Biochemist: Which surface of the target does this nanobody cover? The target is a helix-turn-helix transcriptional regulator from a Chloroflexota bacterium, possibly just one domain of it.

The target sequence is: MPFPHNLRRQRLAHFLSQAELARQSGLHALTISRLESGRVKPSTRTVRALAQALGTKPGELATPEEVAEADKGSIHY

The starting nanobody is: EVQLVESGGGLVRAGGSLRLSCAASLRDSDISIKNMGWFRQDPGKEREFVAAIFWYDEFTSYPDSVKGRFTISKDNARNAVYLQMNNLKPEDTAVYYCAVRVIYRGGSPRIIYWGQGTQVTVSS

Modelled complex:
Amino acid sequence: MPFPHNLRRQRLAHFLSQAELARQSGLHALTISRLESGRVKPSTRTVRALAQALGTKPGELATPEEVAEADKGSIHY
Amino acid sequence: EVQLVESGGGLVRAGGSLRLSCAASLRDSDISIKNMGWFRQDPGKEREFVAAIFWYDEFTSYPDSVKGRFTISKDNARNAVYLQMNNLKPEDTAVYYCAVRVIYRGGSPRIIYWGQGTQVTVSS
């Protein structure tokens, strides 16, 4: 299941709004909206934060290919 | 318009099992269940997600803390969900709440109803 769809499904399974998930993961609600629409790829840090909020593992939420390439040990977003 | 009836809580020794039940009373034909699930909470702590099942495709979700020990299932005819809890640990002690997310015809998918809770106590 592609990450945007998987994220939305996991969020709904937890009975969370996008704003609530953003709050629990330390992200903006707009970030959740963009991730679920597929407009942006998540960083490794973002996947870890979402996985922690959802009580699951990063690898169950996103594959390595679904993570932003600029995240390979260098941050310049 | 939606009432949840929970049962099955109680006292059990560590390593034991319990089965929780929750039936949703849908008095209005305009209501469809989207997903049902279970949360748990100790006094003074935030409510913790335990399990959910999507009604149509039966997709299930569990946190790592219960995965492999807890199984959620549903009964379409009764509009009910069950939580089979195996290999129980003292850490599983909490009040367990049933929840349902419904949609009304053309309505909001964020309408959530909560049960009153049932106590589960796991002794060492």
């Amino acid at each position: 299941m592609p990450f945007p769809h998987n994220l939305r499904r996991q969020r709904l399974a937890h009975f969370l709004s996008q704003a609530e998930l953003a709050r629990q993961s330390g992200l903006h609600a707009l970030t959740i909206s963009r991730l679920e629409s597929g407009r942006v790829k998540p960083s490794t840090r973002t996947v870890r934060a979402l996985a922690q909020a959802l009580g699951t593992k990063p690898g169950e939420l996103a594959t390595p290919e679904e993570v932003a390439e600029a995240d390979k040990g260098s941050i310049h977003y | 318009e939606v009432q949840l009836v929970e049962s099955g809580g109680g006292l059990v020794r560590a390593g034991g099992s319990l089965r929780l039940s929750c039936a949703a009373s849908l008095r209005d034909s305009d209501i469809s269940i989207k997903n049902m699930g279970w949360f748990r909470q100790d006094p003074g702590k935030e409510r913790e997600f335990v399990a959910a099942i999507f009604w149509y495709d039966e997709f299930t979700s569990y946190p790592d803390s219960v995965k492999g020990r807890f199984t959620i299932s549903k009964d379409n005819a009764r509009n009910a969900v069950y939580l089979q809890m195996n290999n129980l640990k003292p850490e599983d002690t909490a009040v367990y709440y049933c929840a349902v997310r419904v949609i009304y015809r053309g309505g909001s998918p964020r309408i959530i109803y909560w049960g009153q809770g049932t106590q589960v106590t796991v002794s060492s």

Structural biologist: Mainly a helix and the following loop, around target Arg9, Leu12, Ala13, His14 and Phe15. The binder's CDR2 loop lies against the helix, while CDR1, CDR3 and the framework gather around Phe15. Numbering is sequential along each chain and follows no antibody scheme. All structures and outcomes here are computed, with no binding measurements behind them. Each mutant is made from, and compared with, the best design so far, which we call the template.

Biochemist: What do F54V and F59G do together in CDR2?

Structural biologist: The mutant ranks worse than the starting design. Binder Phe54 lies against target Arg9, Leu12 and Ala13, and binder Phe59 against target Met1 and Arg9. Removing both rings may leave the helix poorly covered, but the mutant has no reliable pose to confirm that.

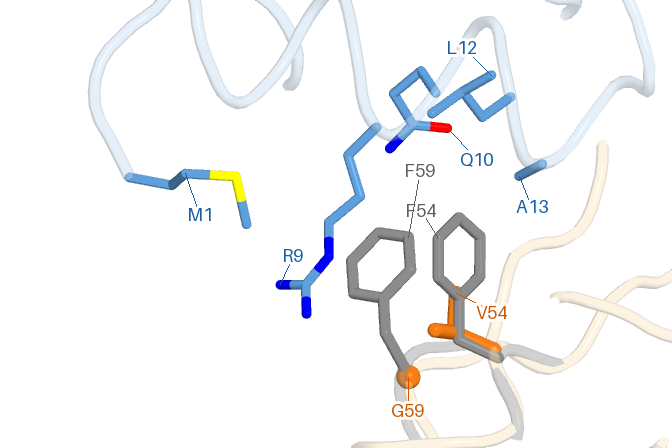
F54V and F59G overlaid on the template's pose near target Arg9, Leu12 and Ala13, with old side chains gray, new ones orange and target residues blue. In every panel, a dashed line is a polar contact in that particular model; the text follows the consensus of the predictions, so the two can differ.

Biochemist: How about F59L with R101Y in CDR3?

Structural biologist: That pair scores below the template. It replaces the ring beside target Met1 and Arg9, along with the arginine resting on target Leu12 and Phe15. The new placement is uncertain, and neither mutation can be singled out.

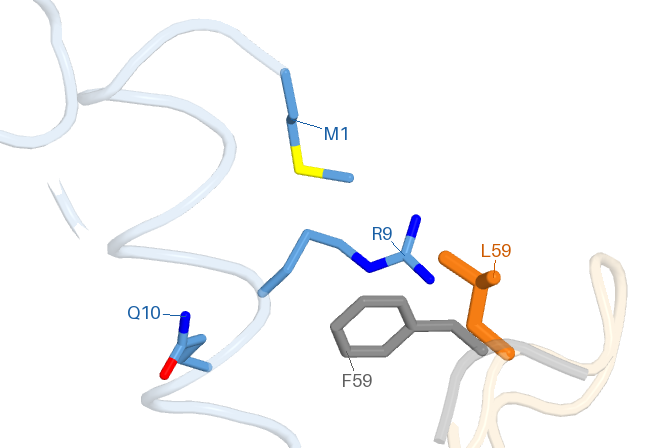
F59L beside target Met1, Arg9 and Gln10.

Biochemist: And K34L in CDR1, with R110E and I112K in CDR3?

Structural biologist: Predicted affinity increases, and all three enter the template. Binder Arg110 touches target Ser17 but sits near the similarly positive Arg11; glutamate removes that like-charge pairing and only grazes target Leu12. Binder Lys112 keeps the isoleucine's contact with target Phe15, adding a hydrogen bond to its backbone and a salt bridge to target Glu20. Position 34 has no steady contact either way. Better charge matching plausibly helps, though the mutations are not separated.

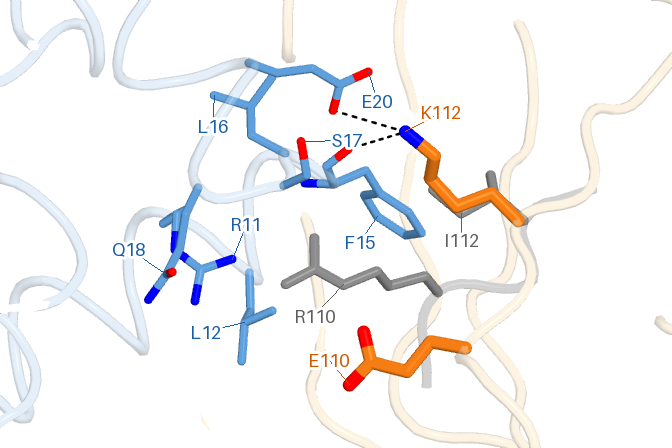
R110E and I112K with target Arg11, Phe15, Ser17 and Glu20.

Biochemist: What comes of G37A in CDR1 plus F54L?

Structural biologist: It is inferior by the score. Binder Gly37 only brushes target Phe15, while Phe54 covers the target helix. The mutations add a methyl group at one site and remove a ring at the other, but without a dependable pose the cause stays open.

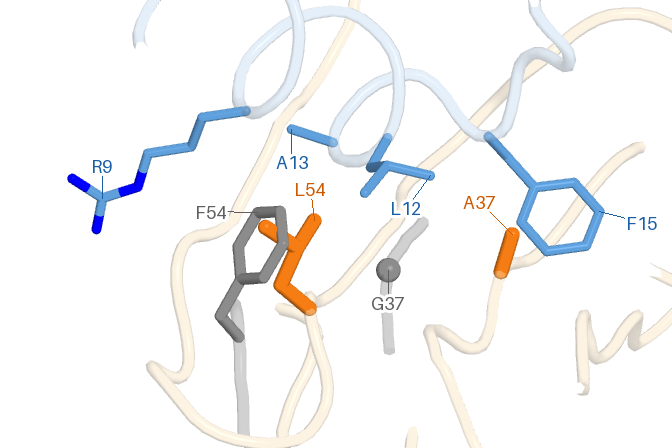
F54L and G37A near target Arg9, Leu12, Ala13 and Phe15.

Biochemist: What about N35Q alone, in CDR1?

Structural biologist: It ranks worse. Both asparagine and glutamine hydrogen-bond to the backbone of target Leu12 and lean on Phe15, so the contacts do not explain the drop. The longer side chain may fit the same space less comfortably.

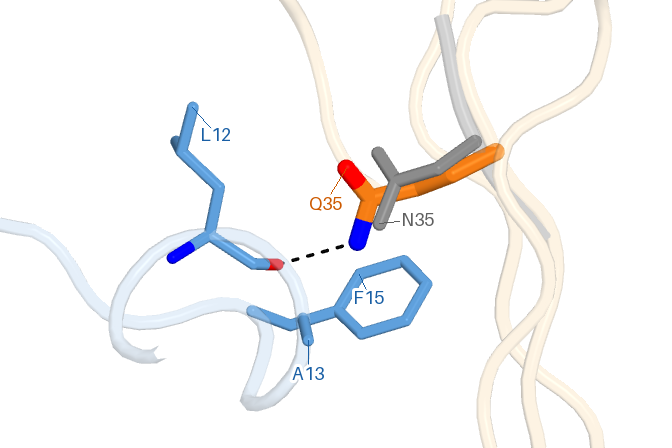
N35Q beside target Leu12, Ala13 and Phe15.

Biochemist: Suppose the mutations are G37N, D57K and V100Q, one in each CDR.

Structural biologist: Predicted affinity decreases sharply. Binder Asp57 forms a salt bridge with target Arg9, so lysine would put two positive charges together. That is a reasonable suspect, but positions 37 and 100, both at the fringe of target Phe15, also change, and the mutant cannot be placed reliably.

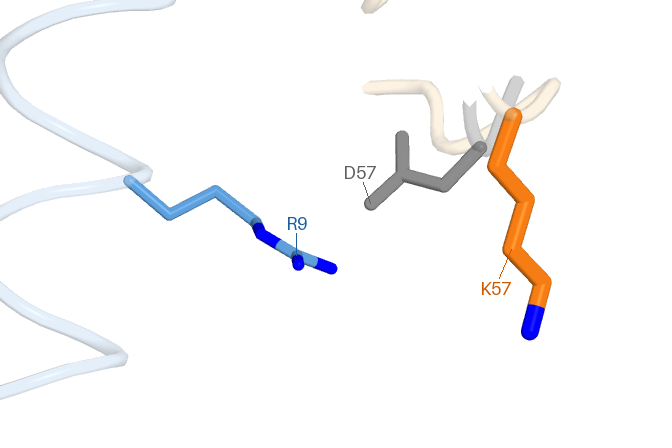
D57K overlaid on the template's pose beside target Arg9.

Biochemist: How do F54Y, F59H and V100A fare?

Structural biologist: They score far below the template. The binder's phenylalanines cover target Arg9, Leu12 and Ala13 between them, and Val100 skims target Phe15. More polar rings may suit that patch poorly in this combination, although there is no trustworthy pose to check.

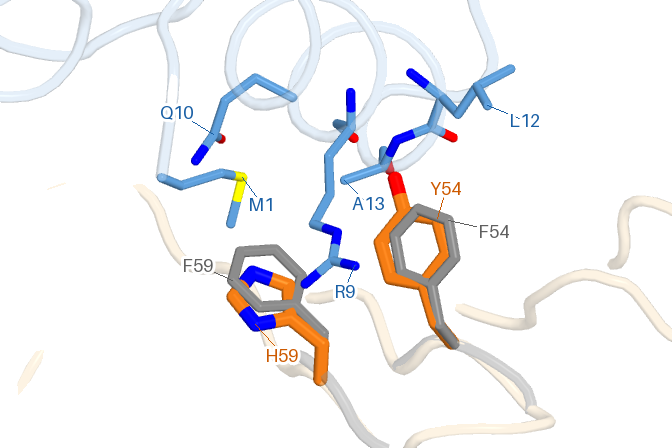
F54Y and F59H overlaid on the template's pose near target Arg9, Leu12 and Ala13.

Biochemist: And N35I, A52I and F59Q?

Structural biologist: This mutant ranks far worse. Isoleucine cannot make the side-chain hydrogen bond that binder Asn35 offers target Leu12. In CDR2, A52I adds bulk against target Ala13, and F59Q removes the ring on target Arg9. Crowding could contribute, but the resulting arrangement is unresolved.

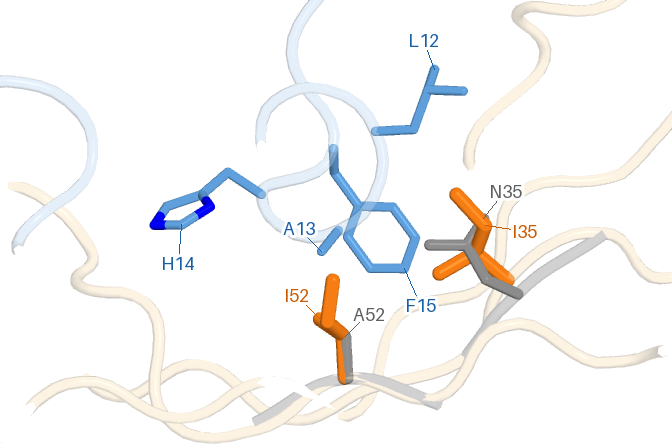
N35I and A52I overlaid on the template's pose near target Leu12, Ala13 and Phe15.

Biochemist: What does F54V do by itself?

Structural biologist: It is superior by the score and joins the template. Valine gives up target Arg9 but keeps Leu12 and Ala13. Binder Leu34 and Asn35 now nestle against target Leu12, and framework Phe49 trades target Ala13 for Phe15. Binder Phe39 loses target His14, and binder Ser61 loses its hydrogen bond to target Gln10. The compact, branched valine may let the binder settle differently. Shrinking this residue is no guarantee, since both earlier mutants that do so carry a second mutation and rank worse.

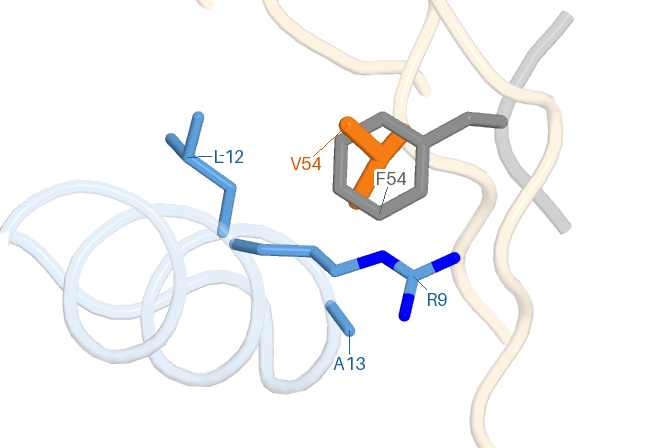
F54V beside target Arg9, Leu12 and Ala13.

Biochemist: What happens with D57E and V100F?

Structural biologist: There is a large decrease in predicted affinity. Binder Glu57 keeps the salt bridge to target Arg9 and gains a hydrogen bond to His5. Binder Tyr56 loses its own bond to that histidine and picks up target Leu12, while Phe100, like the valine, hardly reaches target Phe15. These modest shifts do not account for such a loss.

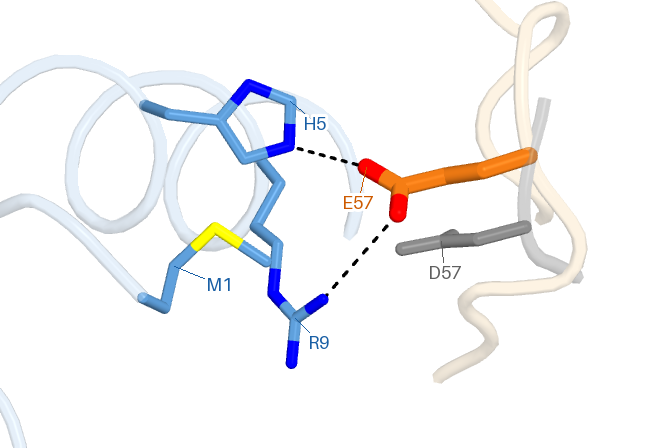
D57E with target Met1, His5 and Arg9.

Biochemist: How about N35V with S61R in CDR2?

Structural biologist: The pair scores above the template and is carried forward. Binder Val35 loses the hydrogen bond to target Leu12 but stays against Leu12 and Phe15, suitable neighbors for a nonpolar side chain. Where serine simply touches target Ala13, binder Arg61 also hydrogen-bonds to its backbone and lies along target His14, bonding to that too. Elsewhere, the bond to target His5 passes from binder Tyr56 to Asp57, and binder Phe49 leaves target His14. Either mutation, or both, could supply the gain.

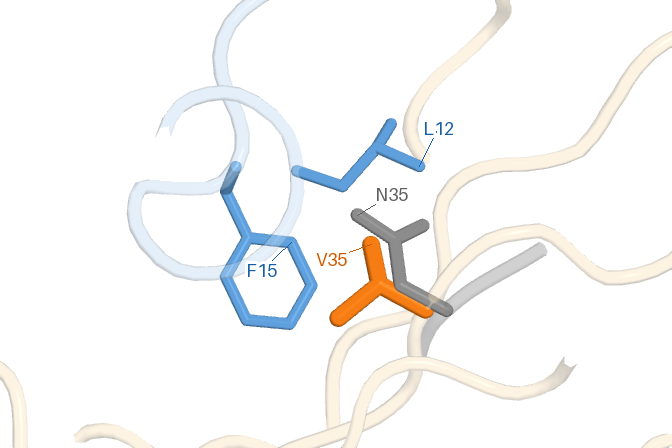
N35V beside target Leu12 and Phe15.

Biochemist: What is the effect of L34N?

Structural biologist: The ranking is about the same, so the template keeps Leu34. Asparagine also rests on target Leu12, although binder Asp57 loses its bond to target His5. Position 34 apparently need not be hydrophobic.

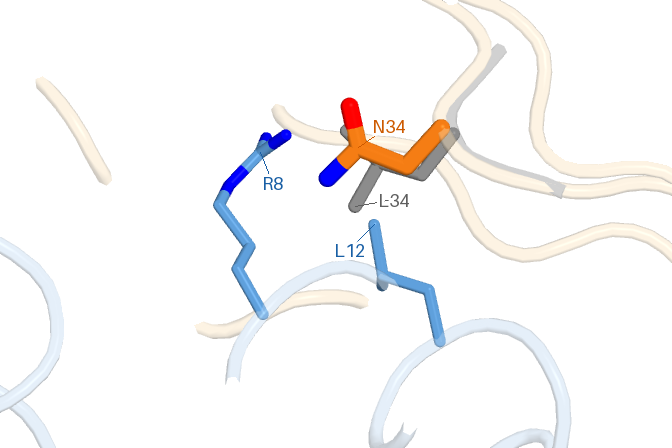
L34N near target Arg8 and Leu12.

Biochemist: And V35L, G37F and R61N together?

Structural biologist: They are far inferior by the score. Two residues beside target Phe15 grow, while the arginine reaching target Ala13 and His14 gives way to a shorter side chain. Crowding and lost hydrogen bonds are both plausible, but no convincing pose emerges.

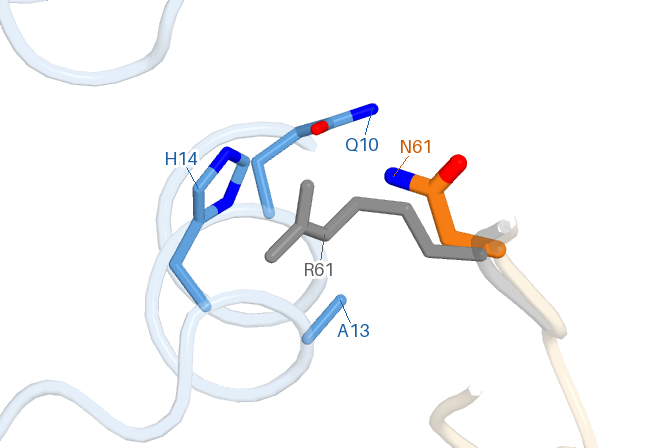
R61N overlaid on the template's pose near target Gln10, Ala13 and His14.

Biochemist: Where does V100R land?

Structural biologist: Roughly level with the template, which keeps valine. Both side chains make only glancing contact with target Phe15, which may be why a long, charged residue is tolerated without helping.

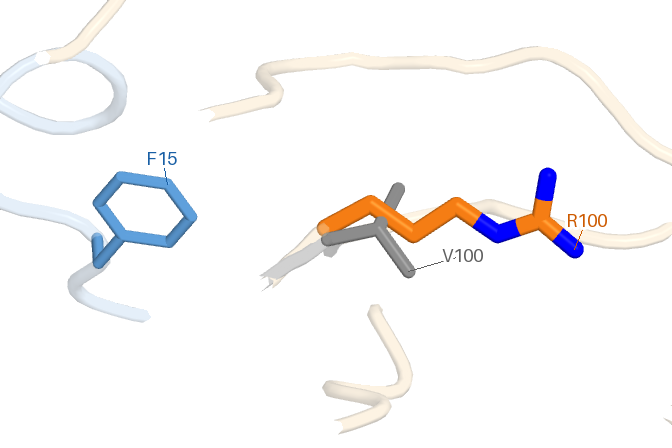
V100R near target Phe15.

Biochemist: How does V35I with G37F compare?

Structural biologist: It scores far below the template. Binder Val35 sits against target Leu12 and Phe15, with Gly37 just touching that ring. The mutant's placement is unclear, but there may be too little room here for the larger side chains.

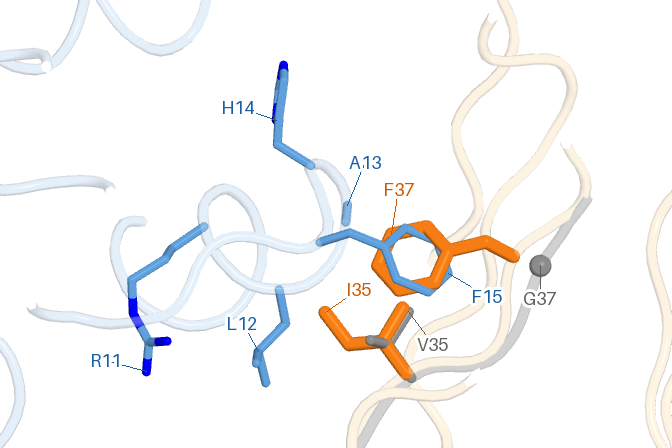
V35I and G37F overlaid on the template's pose near target Leu12, His14 and Phe15.

Biochemist: What about combining G37A with F59L?

Structural biologist: Predicted affinity is essentially unchanged, and neither is kept. Binder Ala37 makes fuller contact with target Phe15 than glycine does, while Leu59 holds target Arg9 and Ala13 but drops Gln10. Binder Phe49 and Ala52 lose target Phe15, and Asp57 loses its bond to target His5. The gains and losses may cancel.

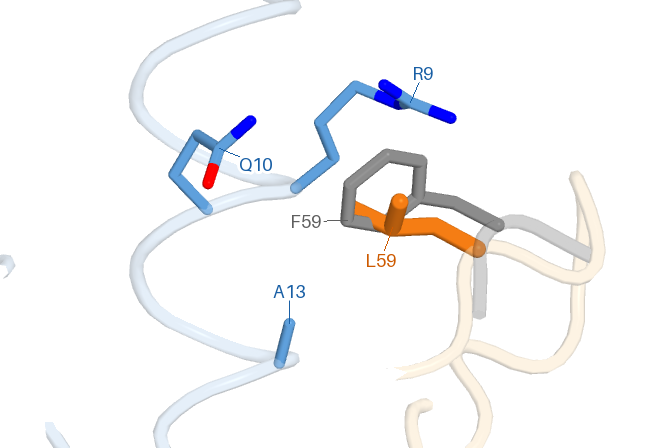
F59L beside target Arg9, Gln10 and Ala13.

Biochemist: And G37L, D57N and V100I?

Structural biologist: That mutant ranks far worse. Binder Asp57 bonds to target His5 and forms a salt bridge with Arg9, a bridge that neutral asparagine cannot make. The other mutations add bulk at the edge of target Phe15. Lost charge or crowding could be responsible, but the pose is too uncertain to tell.

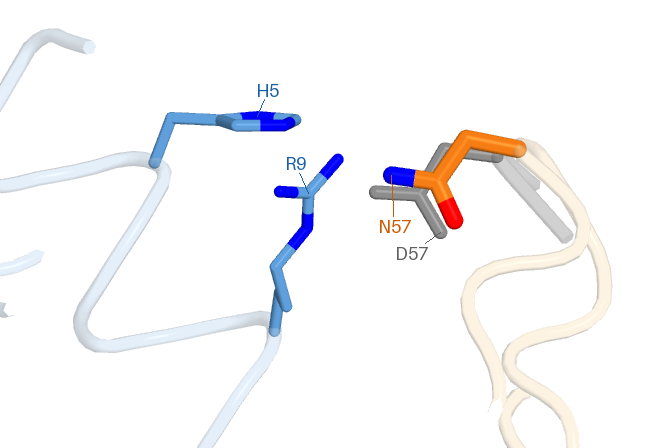
D57N overlaid on the template's pose near target His5 and Arg9.

Biochemist: What follows from R61T, with A99Q in CDR3?

Structural biologist: Predicted affinity decreases. Binder Thr61 still touches target Ala13 but loses the arginine's hydrogen bonds and its contact with target His14. Binder Gln99 rests on target Phe15, as alanine does. Elsewhere, binder Val54 leaves target Leu12, and binder Arg101 leaves target Ser17. Threonine's shorter reach is a plausible cause, though the glutamine may contribute.

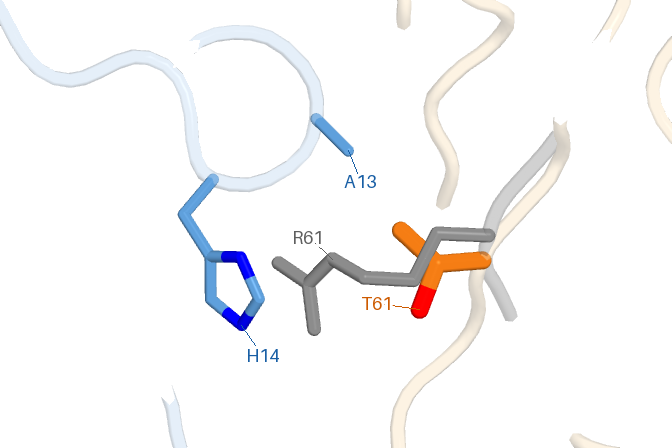
R61T beside target Ala13 and His14.

Biochemist: How do Y56D, F59Y and R101I fare?

Structural biologist: They rank better and form the new template. In CDR2, binder Tyr56 lies on target Arg8 and Leu12, whereas aspartate only skims Arg8. Binder Tyr59 keeps target Arg9 and Ala13 but not Gln10. Binder Ile101 stays on the nonpolar target Phe15 and Leu16, giving up the contact with Ser17, the bond to Phe15's backbone and the salt bridge to Glu20. Binder Lys112 regains those last two interactions, binder Glu110 meets target Gln18, and binder Phe49 leaves target Phe15. Arg101 and Lys112 may compete for the same partners, but no single mutation can be credited.

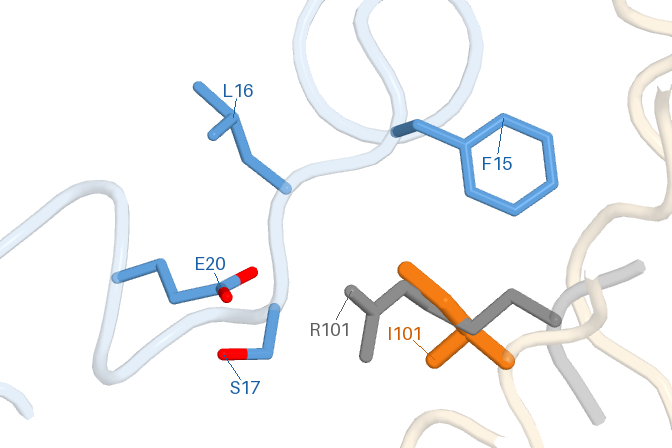
R101I with target Phe15, Leu16, Ser17 and Glu20.

Biochemist: Which design is best overall?

Structural biologist: That last mutant, which ranks far better than the start and has a confidently predicted interface. It carries K34L, N35V, F54V, Y56D, F59Y, S61R, R101I, R110E and I112K.

Its sequence is: EVQLVESGGGLVRAGGSLRLSCAASLRDSDISILVMGWFRQDPGKEREFVAAIVWDDEYTRYPDSVKGRFTISKDNARNAVYLQMNNLKPEDTAVYYCAVIVIYRGGSPEIKYWGQGTQVTVSS

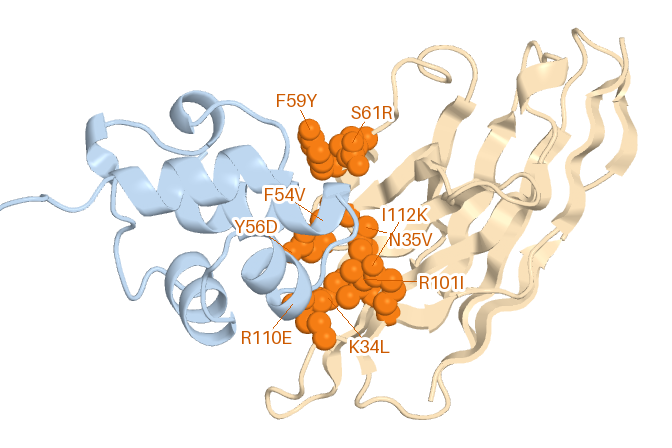
The final complex, with the target pale blue, the binder pale orange and side chains that differ from the start as orange spheres.

Biochemist: So what does this target want from a binder?

Structural biologist: The predictions favor compact nonpolar side chains around target Leu12, Ala13 and Phe15, supplied by binder Val35, Ala52, Val54 and Ala99 and flanked by Phe39 and Ile101. Only the gain from Val54 is shown in isolation. Position 59 suits phenylalanine or tyrosine over target Arg9, with leucine tolerated in one setting.

Around that center, they favor matched charges and hydrogen bonds. In the final model, binder Asp57 pairs with target Arg9, binder Glu110 with target Arg11, and binder Lys112 with target Glu20, while binder Arg61 reaches the backbone of target Ala13.

They argue against glutamine, leucine or isoleucine at binder position 35, anything larger than alanine at 37, replacing Asp57 and shortening Arg61. Most of those warnings come from combined mutations, so the blame on any one position remains an inference.